# Nanobody edits against an Activator of Hsp90 ATPase homologue domain

The surface covered by the starting nanobody was largely helical, mixing charged side chains with alanine and leucine, and bordered by loops and strands. It belonged to an Activator of Hsp90 ATPase homologue 1/2-like C-terminal domain-containing protein from the Bacteroidota/Chlorobiota group. All structures and binding effects described here were predicted by computation, not measured in a laboratory.

Target sequence: MQHYDWSQFTKRIDINASLKDIFNAWSTQAGLEKWFLRTASFLTEEGKKRGKSDHVQQGDQYKWLWYGYSDDTAENGKVLDTNQVDTIQFSFAGDCIVTVTIKKEGGTHIVELTQSEIPTTDEAKAKYHLDCMAGWTFYLANLKSILESGPDLRNKNESLKGMLNS

Starting nanobody: QVQLQESGGGLVQAGGSLRLSCAASGYVSSITLTAWYRQAPGKEREFVAAINILGETVYADSVKGRFTISRDNAKNTVYLQMNSLKPEDTAVYYCAARVGWGRAGIEYWGQGTQVTVSS

Predicted starting complex, target first:
Amino acid sequence: MQHYDWSQFTKRIDINASLKDIFNAWSTQAGLEKWFLRTASFLTEEGKKRGKSDHVQQGDQYKWLWYGYSDDTAENGKVLDTNQVDTIQFSFAGDCIVTVTIKKEGGTHIVELTQSEIPTTDEAKAKYHLDCMAGWTFYLANLKSILESGPDLRNKNESLKGMLNS
Amino acid sequence: QVQLQESGGGLVQAGGSLRLSCAASGYVSSITLTAWYRQAPGKEREFVAAINILGETVYADSVKGRFTISRDNAKNTVYLQMNSLKPEDTAVYYCAARVGWGRAGIEYWGQGTQVTVSS
Repeated sequence: MQHYDWSQFTKRIDINASLKDIFNAWSTQAGLEKWFLRTASFLTEEGKKRGKSDHVQQGDQYKWLWYGYSDDTAENGKVLDTNQVDTIQFSFAGDCIVTVTIKKEGGTHIVELTQSEIPTTDEAKAKYHLDCMAGWTFYLANLKSILESGPDLRNKNESLKGMLNS
Repeated sequence: QVQLQESGGGLVQAGGSLRLSCAASGYVSSITLTAWYRQAPGKEREFVAAINILGETVYADSVKGRFTISRDNAKNTVYLQMNSLKPEDTAVYYCAARVGWGRAGIEYWGQGTQVTVSS
């Protein structure tokens, strides 16, 4: 019987868009705000504000806010690496690492996301593995919707409670 | 602000059952995860079970197969059904609710409810 690896997970989604558009969606404040974040602020290592359409660089620090949550619910992290073409890596959910690679398979671009170095205590399985996997599954579907000219799937109606798409 | 109130604790014989409730009030729409912890006298608090917004659950090995966590969204209440109770399950049980994701999450705690399992 194969043992489940609680230290990482991988999600893959096909997206019918150019490599440039997909990479921009992950690598710029403006891009991230279209599908993932309410506010995707980046600072250089020296503390200078990154422009909204500028590609992020290794060492950039981020502060991310989501729709459906107050500004007190902020994720802070760093851009760990990028080749400026098809790969970006950032810290997430504490000391977890998220690696996004854009591949071409069968004439279609595939976004492959791996979250790794996830703590494997029972508490972390709930807080970082299952919770993050559910969130990434939804947001990758929203990325596909946005980049293929579909609707933004995020719930922005504050009167609705308990929605998975916030 | 989220406020949590546990109830359902008490004294029970070994092999018996109890159902704990965790009622949430305040800004409950932002809760992403609700969990039960327990702490016996002189011991560190330990994780018992959790349920997330999708209904996915995690259990500590010591309670798996005996305890079931569930949620009633209409009542903003999370339950812990405890079956086949053992004296080592004796502890104060705490409910915790998490608002937000990853490192950014904020946890709110209830005051706890005592569970005592007699042999």

Residues are numbered sequentially along each chain, without an antibody numbering scheme. Every edit was to the nanobody, and each mutant was compared with the template, meaning the best design up to that point.

## 1. S30->L/E107->Y

With S30->L/E107->Y, predicted binding was much weaker, and the starting design remained the template. S30 in CDR1 had rested against target Y69, while E107 in CDR3 formed a salt bridge with target K127, near the like-charged E123. The mutant could not be placed reliably. Losing the bridge or crowding the tyrosine could each have been responsible.

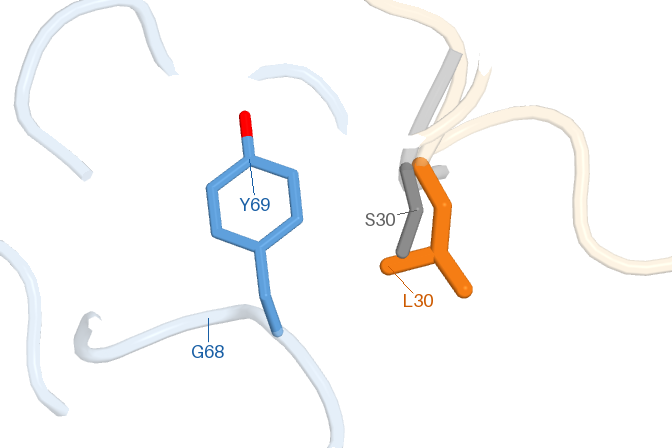
S30->L beside target G68 and Y69, with the old side chain gray, the new one orange and target residues blue. The close-ups each come from a single predicted structure, whose polar contacts are dashed; some don't hold up in repeat predictions, and the text doesn't count them.

## 2. L33->I

L33->I underperformed badly in silico and was dropped. L33 in CDR1 had lain against A126 and K127 on the target helix, and the mutant had no dependable binding geometry. Isoleucine is similarly hydrophobic but branches nearer the backbone, which suggests that shape mattered here.

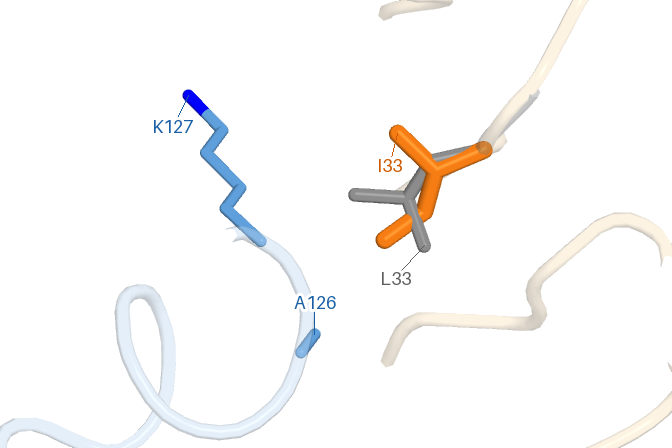
L33->I overlaid on the template's pose, with target A126 and K127.

## 3. A50->I/E107->A

The A50->I/E107->A mutant was far less likely to bind, by the model, and was discarded. A50 in CDR2 had only grazed target A126. No new contacts could be trusted, but isoleucine may have been too bulky there, and alanine at 107 could not keep the salt bridge to target K127.

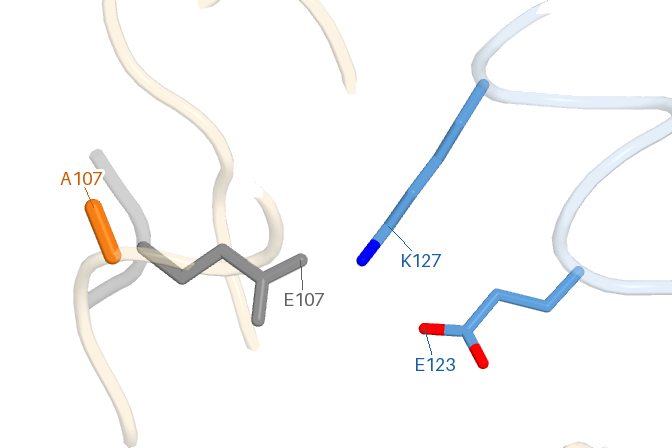
E107->A superimposed on the template's pose, near target E123 and K127.

## 4. I53->N/V58->W

I53->N/V58->W was expected to reduce affinity greatly, so the template stood. In CDR2, I53 had brushed target G162 and M163, while V58 sat against target D122, K125 and A126. The mutant's placement was uncertain. Tryptophan may have overfilled the space beside the helix, though its effect was not separated from that of asparagine.

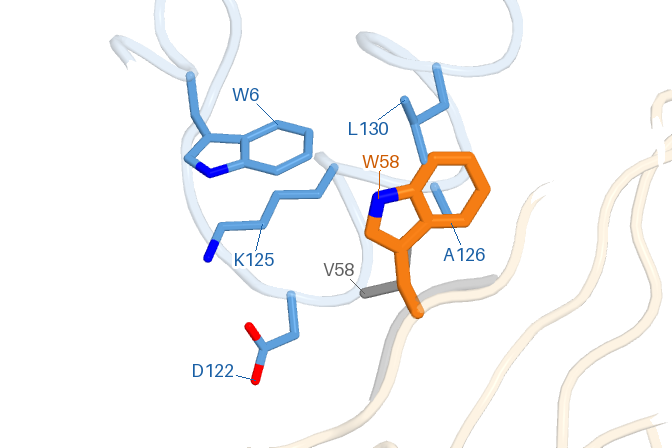
V58->W laid onto the template's pose, among target W6, D122, K125, A126 and L130.

## 5. L33->W/E56->F

The modelled interface deteriorated sharply with L33->W/E56->F, and neither edit was kept. L33 had contacted target A126 and K127, and E56 in CDR2 had leaned on target L130. Aromatic rings offer more surface to bury, yet no convincing complex emerged, perhaps because they did not fit against the helix.

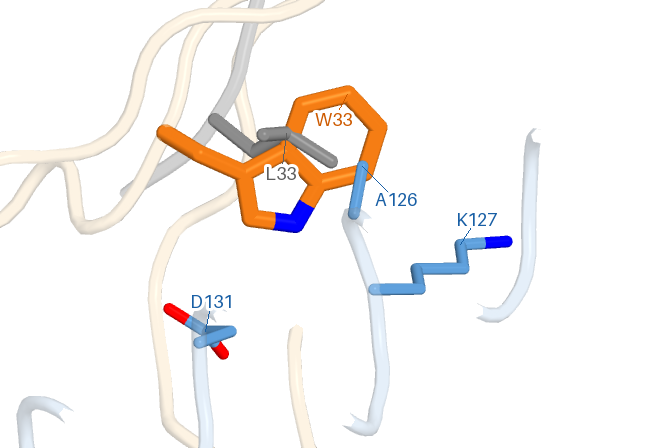
L33->W with target A126, K127 and D131.

## 6. L33->F/L54->W/E107->D

L33->F/L54->W/E107->D gave much weaker predicted binding and was set aside. It enlarged both the leucine facing target A126 and K127 and the CDR2 leucine facing target A134, and shortened the acid that reached target K127. Crowding and lost reach were both plausible, but without a reliable structure they could not be distinguished.

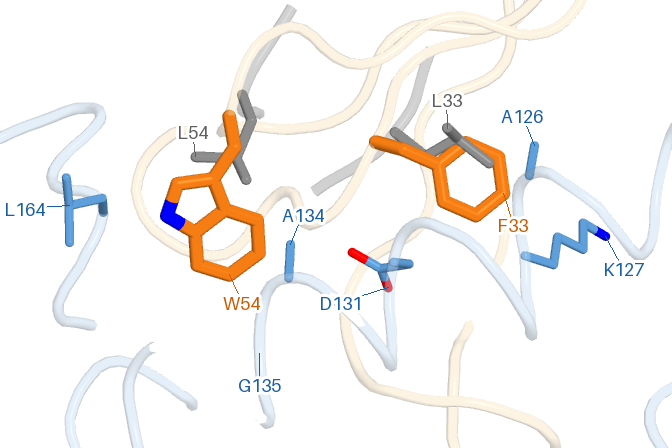
L54->W and L33->F with target A126, K127, D131, A134, G135 and L164.

## 7. E56->I

E56->I underperformed in silico and was not retained. Glutamate had touched target L130, seemingly a good partner for isoleucine, but the mutant lacked a well-defined placement. That contact did not explain the loss, although the position may have favored a polar or acidic group.

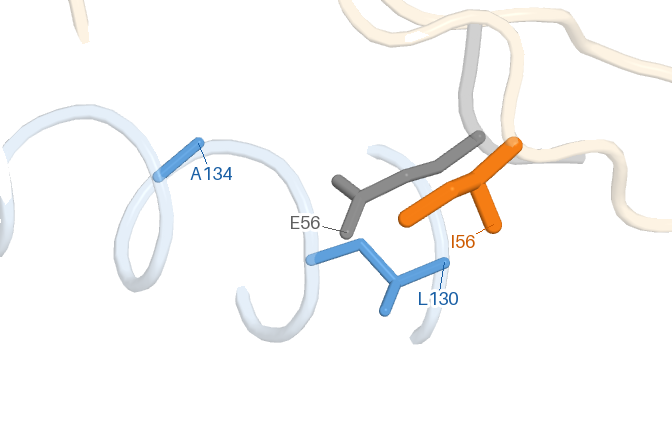
E56->I near target L130 and A134.

## 8. V28->T/G100->L

V28->T/G100->L was expected to enhance affinity greatly, and it became the template. G100 in CDR3 had only skimmed target Y69 and T73, whereas leucine settled against target W66 and Y69. In CDR1, V28 had lacked a steady partner, and threonine lightly touched target K161 and G162.

Nearby, S29 gained a backbone-to-backbone hydrogen bond with target M163, while S30 and T32 gained hydrogen bonds to target Y69 and D131, respectively. Packing was lost between S29 and target K161, T32 and target Y69, and W101 and target D131. Covering aromatic rings with leucine was a plausible source of the gain, but neither edit was tested alone.

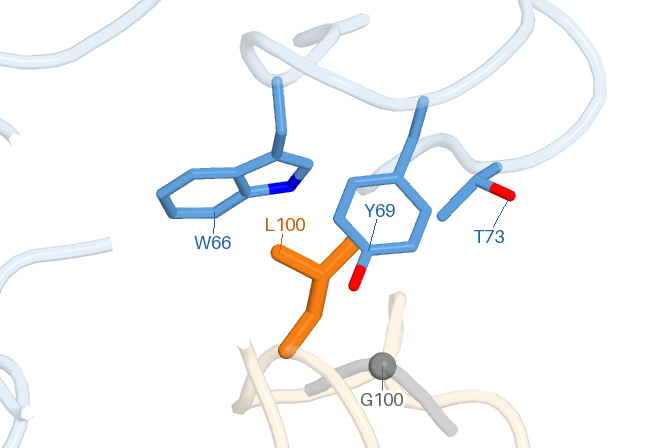
G100->L with target W66, Y69 and T73.

## 9. S30->Q/L33->K

By the model, S30->Q/L33->K was much less likely to bind than the new template, which stayed. S30 had hydrogen-bonded to target Y69, and L33 had met target A126 and K127. The new arrangement was unresolved. Glutamine may have been too long for that bond, and lysine may have been repelled by target K127.

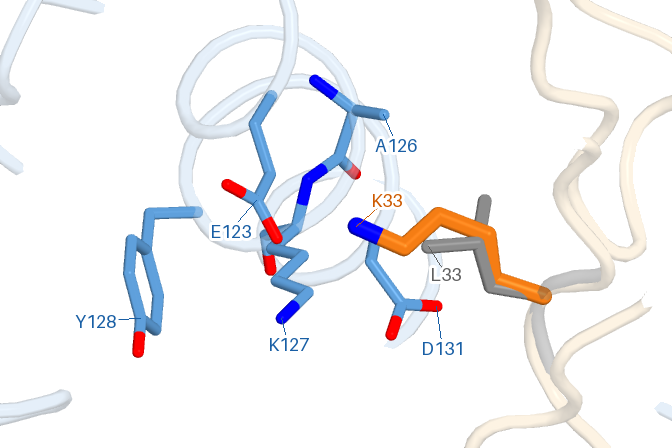
L33->K overlaid on the template's pose, with target E123, A126, K127, Y128 and D131.

## 10. L54->F/G102->Y

Predicted binding was far weaker for L54->F/G102->Y, and both edits were dropped. L54 had covered target A134, while G102 in CDR3 lay just within reach of target E75, F92, A93, Y128 and C132. The mutant had no trustworthy placement. A glycine so surrounded probably left little room for a ring, though phenylalanine at 54 may also have contributed.

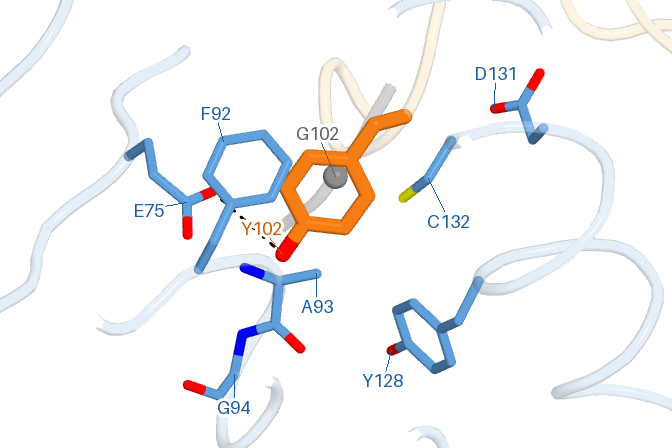
G102->Y among target E75, F92, A93, G94, Y128, D131 and C132.

## 11. T32->D/W101->F

The modelled interface improved with T32->D/W101->F, and both edits were carried forward. W101 in CDR3 had occupied a largely aromatic pocket of target F36, W66, F92, C132, G135, W136 and Y139. Phenylalanine kept these partners except W66 and added target D131, so the smaller ring may have fitted more comfortably.

In CDR1, D32 replaced a hydrogen bond to target D131 with a close pairing of like charges, which did not explain a gain. Y27 picked up target K161, and S30 met target L164 and hydrogen-bonded to its backbone. Hydrogen bonds from S29 to target M163 and S166, and from S30 to target Y69, disappeared. Neither edit could be credited separately.

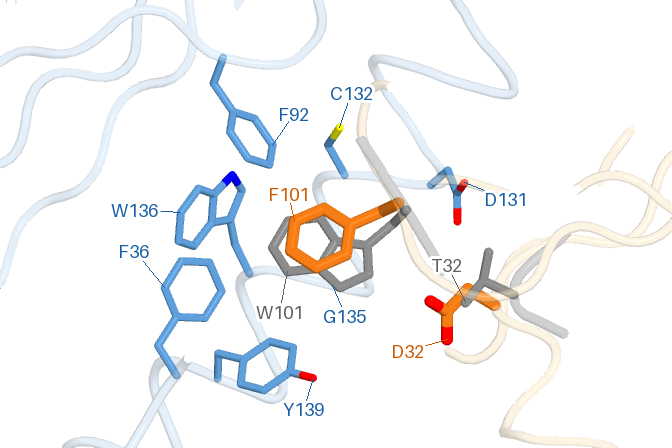
W101->F and T32->D with target F36, F92, D131, C132, G135, W136 and Y139.

## 12. V58->L

V58->L outperformed the template in silico and replaced it. Leucine kept this CDR2 position's contacts with target W6, K125 and A126 but gave up L130. Y27 also parted from target K161, and framework F47 from target A126. These losses did not account for the improvement, though a longer aliphatic chain may have matched the remaining patch better.

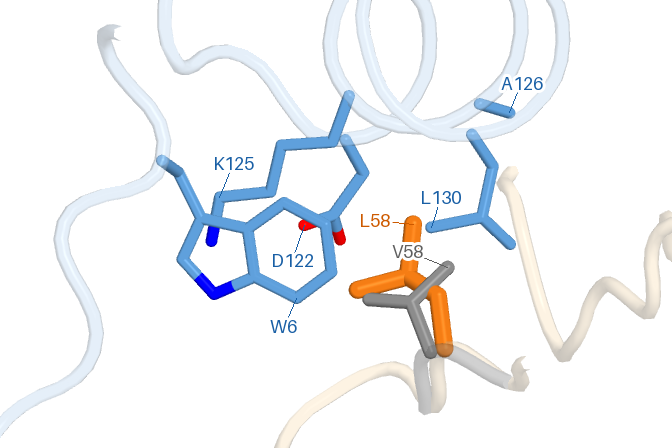
V58->L beside target W6, D122, K125, A126 and L130.

## 13. T28->F/L33->W/R98->L

T28->F/L33->W/R98->L was expected to reduce affinity severely and was rejected. T28 had made glancing contact with target L160, K161, G162 and S166. L33 by then lay against target A126, L130 and D131, and R98 in CDR3 formed a salt bridge with target D131 despite lying against the like-charged K127. The mutant's geometry was uncertain, but removing the bridge and enlarging position 33 were both possible costs.

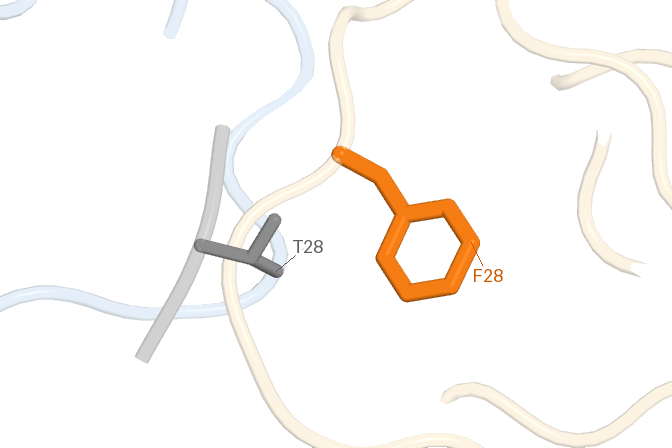
T28->F laid onto the template's pose, with no target residue near enough to draw.

## 14. L100->Y/G102->E

With L100->Y/G102->E, the modelled interface deteriorated greatly, leaving the template unchanged. No reliable complex was obtained. Tyrosine may have disturbed the fit that L100 had against target W66 and Y69, while glutamate would have brought bulk and negative charge to the space G102 occupied beside target E75.

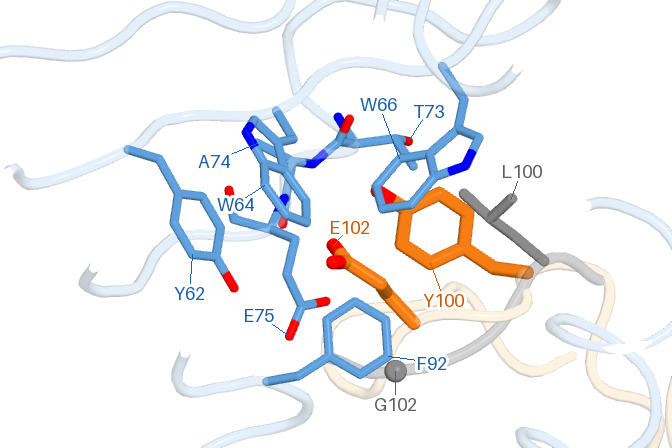
L100->Y/G102->E superimposed on the template's pose, with target Y62, W64, W66, T73, A74, E75 and F92.

## 15. L33->Y

L33->Y made predicted binding much weaker and was not adopted. Leucine had fitted against target A126, L130 and D131, whereas tyrosine's contacts could not be established. Together with the isoleucine result, this suggested a need for leucine's particular size and shape, consistent with the combined mutants carrying tryptophan, phenylalanine or lysine here.

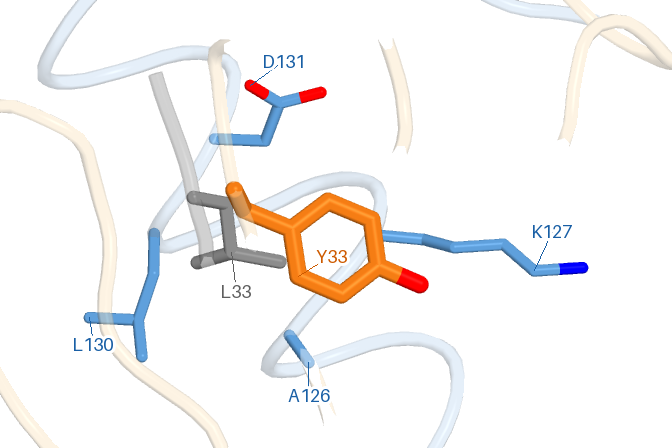
L33->Y with target A126, K127, L130 and D131.

## 16. G102->K

The G102->K mutant underperformed heavily in silico, so glycine stayed. Its light contacts with target E75, F92, A93, Y128 and C132 gave way to an undetermined arrangement. Lysine might have paired with target E75, yet it fared like the mutants containing tyrosine or glutamate. Limited space or a need for glycine's backbone flexibility therefore seemed a likelier explanation than charge.

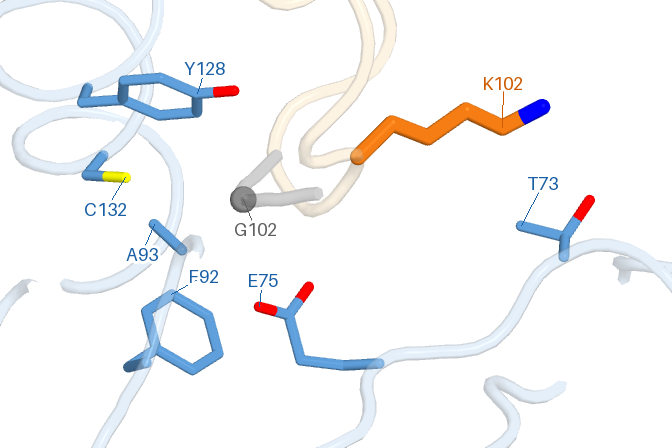
G102->K overlaid on the template's pose, among target T73, E75, F92, A93, Y128 and C132.

## 17. E56->R/L58->N

E56->R/L58->N left the nanobody far less likely to bind, by the model, and was discarded. E56 had rested on target M133, and L58 on target W6, K125 and A126. The mutant could not be positioned with confidence. Reversing the charge at 56, making 58 polar, or both may have undermined the fit of CDR2.

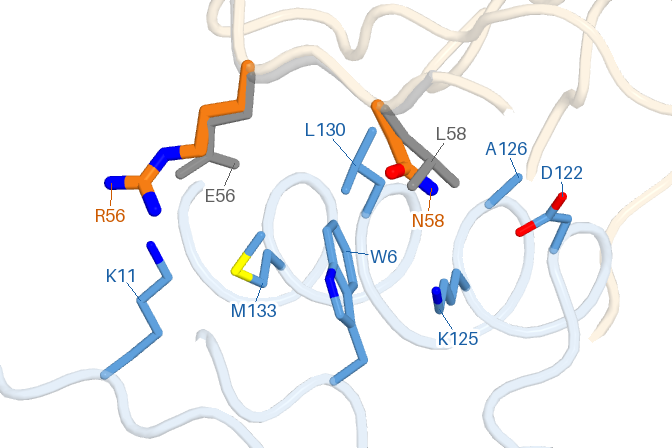
E56->R/L58->N laid onto the template's pose, with target W6, K11, D122, K125, A126, L130 and M133.

## 18. I53->S/E56->D/R103->T

Predicted binding was stronger with I53->S/E56->D/R103->T, which became the template. In CDR3, T103 kept arginine's backbone hydrogen bond to target E75 and its contact with target A93. It lost the contact with target G94 and the hydrogen bond to Y128, but its short hydroxyl side chain added a bond to target E75, against which the binder's A104 also settled.

CDR2 contacts grew lighter. I53 had pressed on target L164, whereas serine merely brushed target A134, and D56 only grazed target L130 and M133. The added bond may have outweighed these losses, but the edits were not isolated.

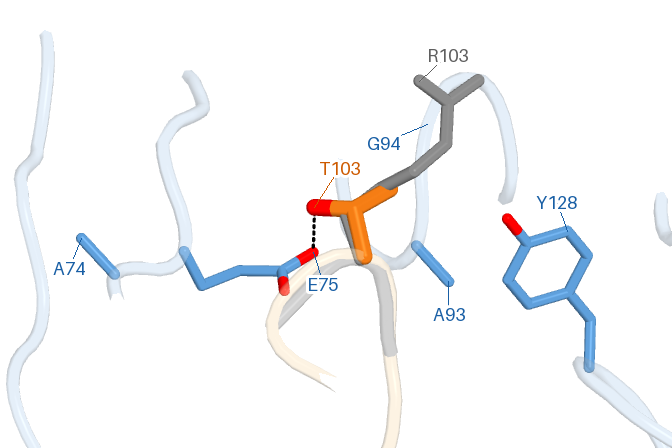
R103->T with target A74, E75, A93, G94 and Y128.

## The resulting design

Mutant 18 was the best overall, with much stronger predicted binding than the start and a confidently modelled interface. It carried V28->T/T32->D/I53->S/E56->D/V58->L/G100->L/W101->F/R103->T.

Final nanobody: QVQLQESGGGLVQAGGSLRLSCAASGYTSSIDLTAWYRQAPGKEREFVAAINSLGDTLYADSVKGRFTISRDNAKNTVYLQMNSLKPEDTAVYYCAARVLFGTAGIEYWGQGTQVTVSS

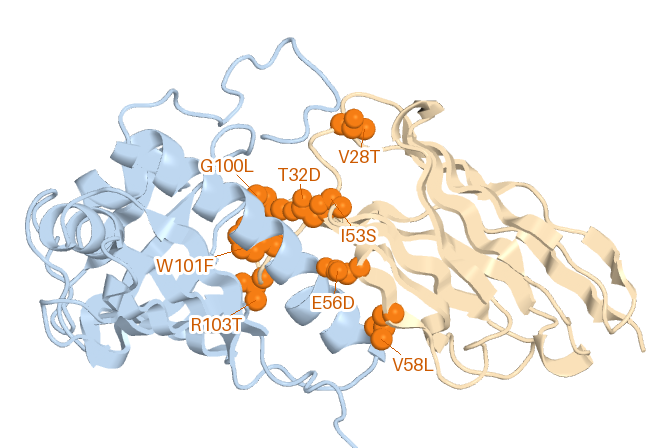
The whole final complex, with the target pale blue, the nanobody pale orange and side chains that differ from the start as orange spheres.

## What the target wants from a binder

The predictions favored a CDR3 that covered the target's aromatic residues, with leucine at 100 against target W66 and Y69 and phenylalanine at 101 in the pocket lined by target F36, F92, W136 and Y139. Glycine followed at 102, then a small hydrogen-bonding residue at 103 facing target E75. The choices at 100, 101 and 103 each arrived with other edits, so their individual value remained an inference.

Along the target helix, single edits supported leucine at both 33 and 58. The best design also kept L54 against target A134 and T137, an acid at 56, and salt bridges from R98 to target D131 and from E107 to target K127. Small polar residues at 28 to 30 hydrogen-bonded to target Y69 and the backbone of target G162 and M163.

The predictions argued most clearly against replacing L33 or adding a side chain at 102, and also against a hydrophobic residue at 56. Mutants that altered either salt bridge, put an aromatic ring at 54, or placed tryptophan or asparagine at 58 fared poorly too, although each carried other edits.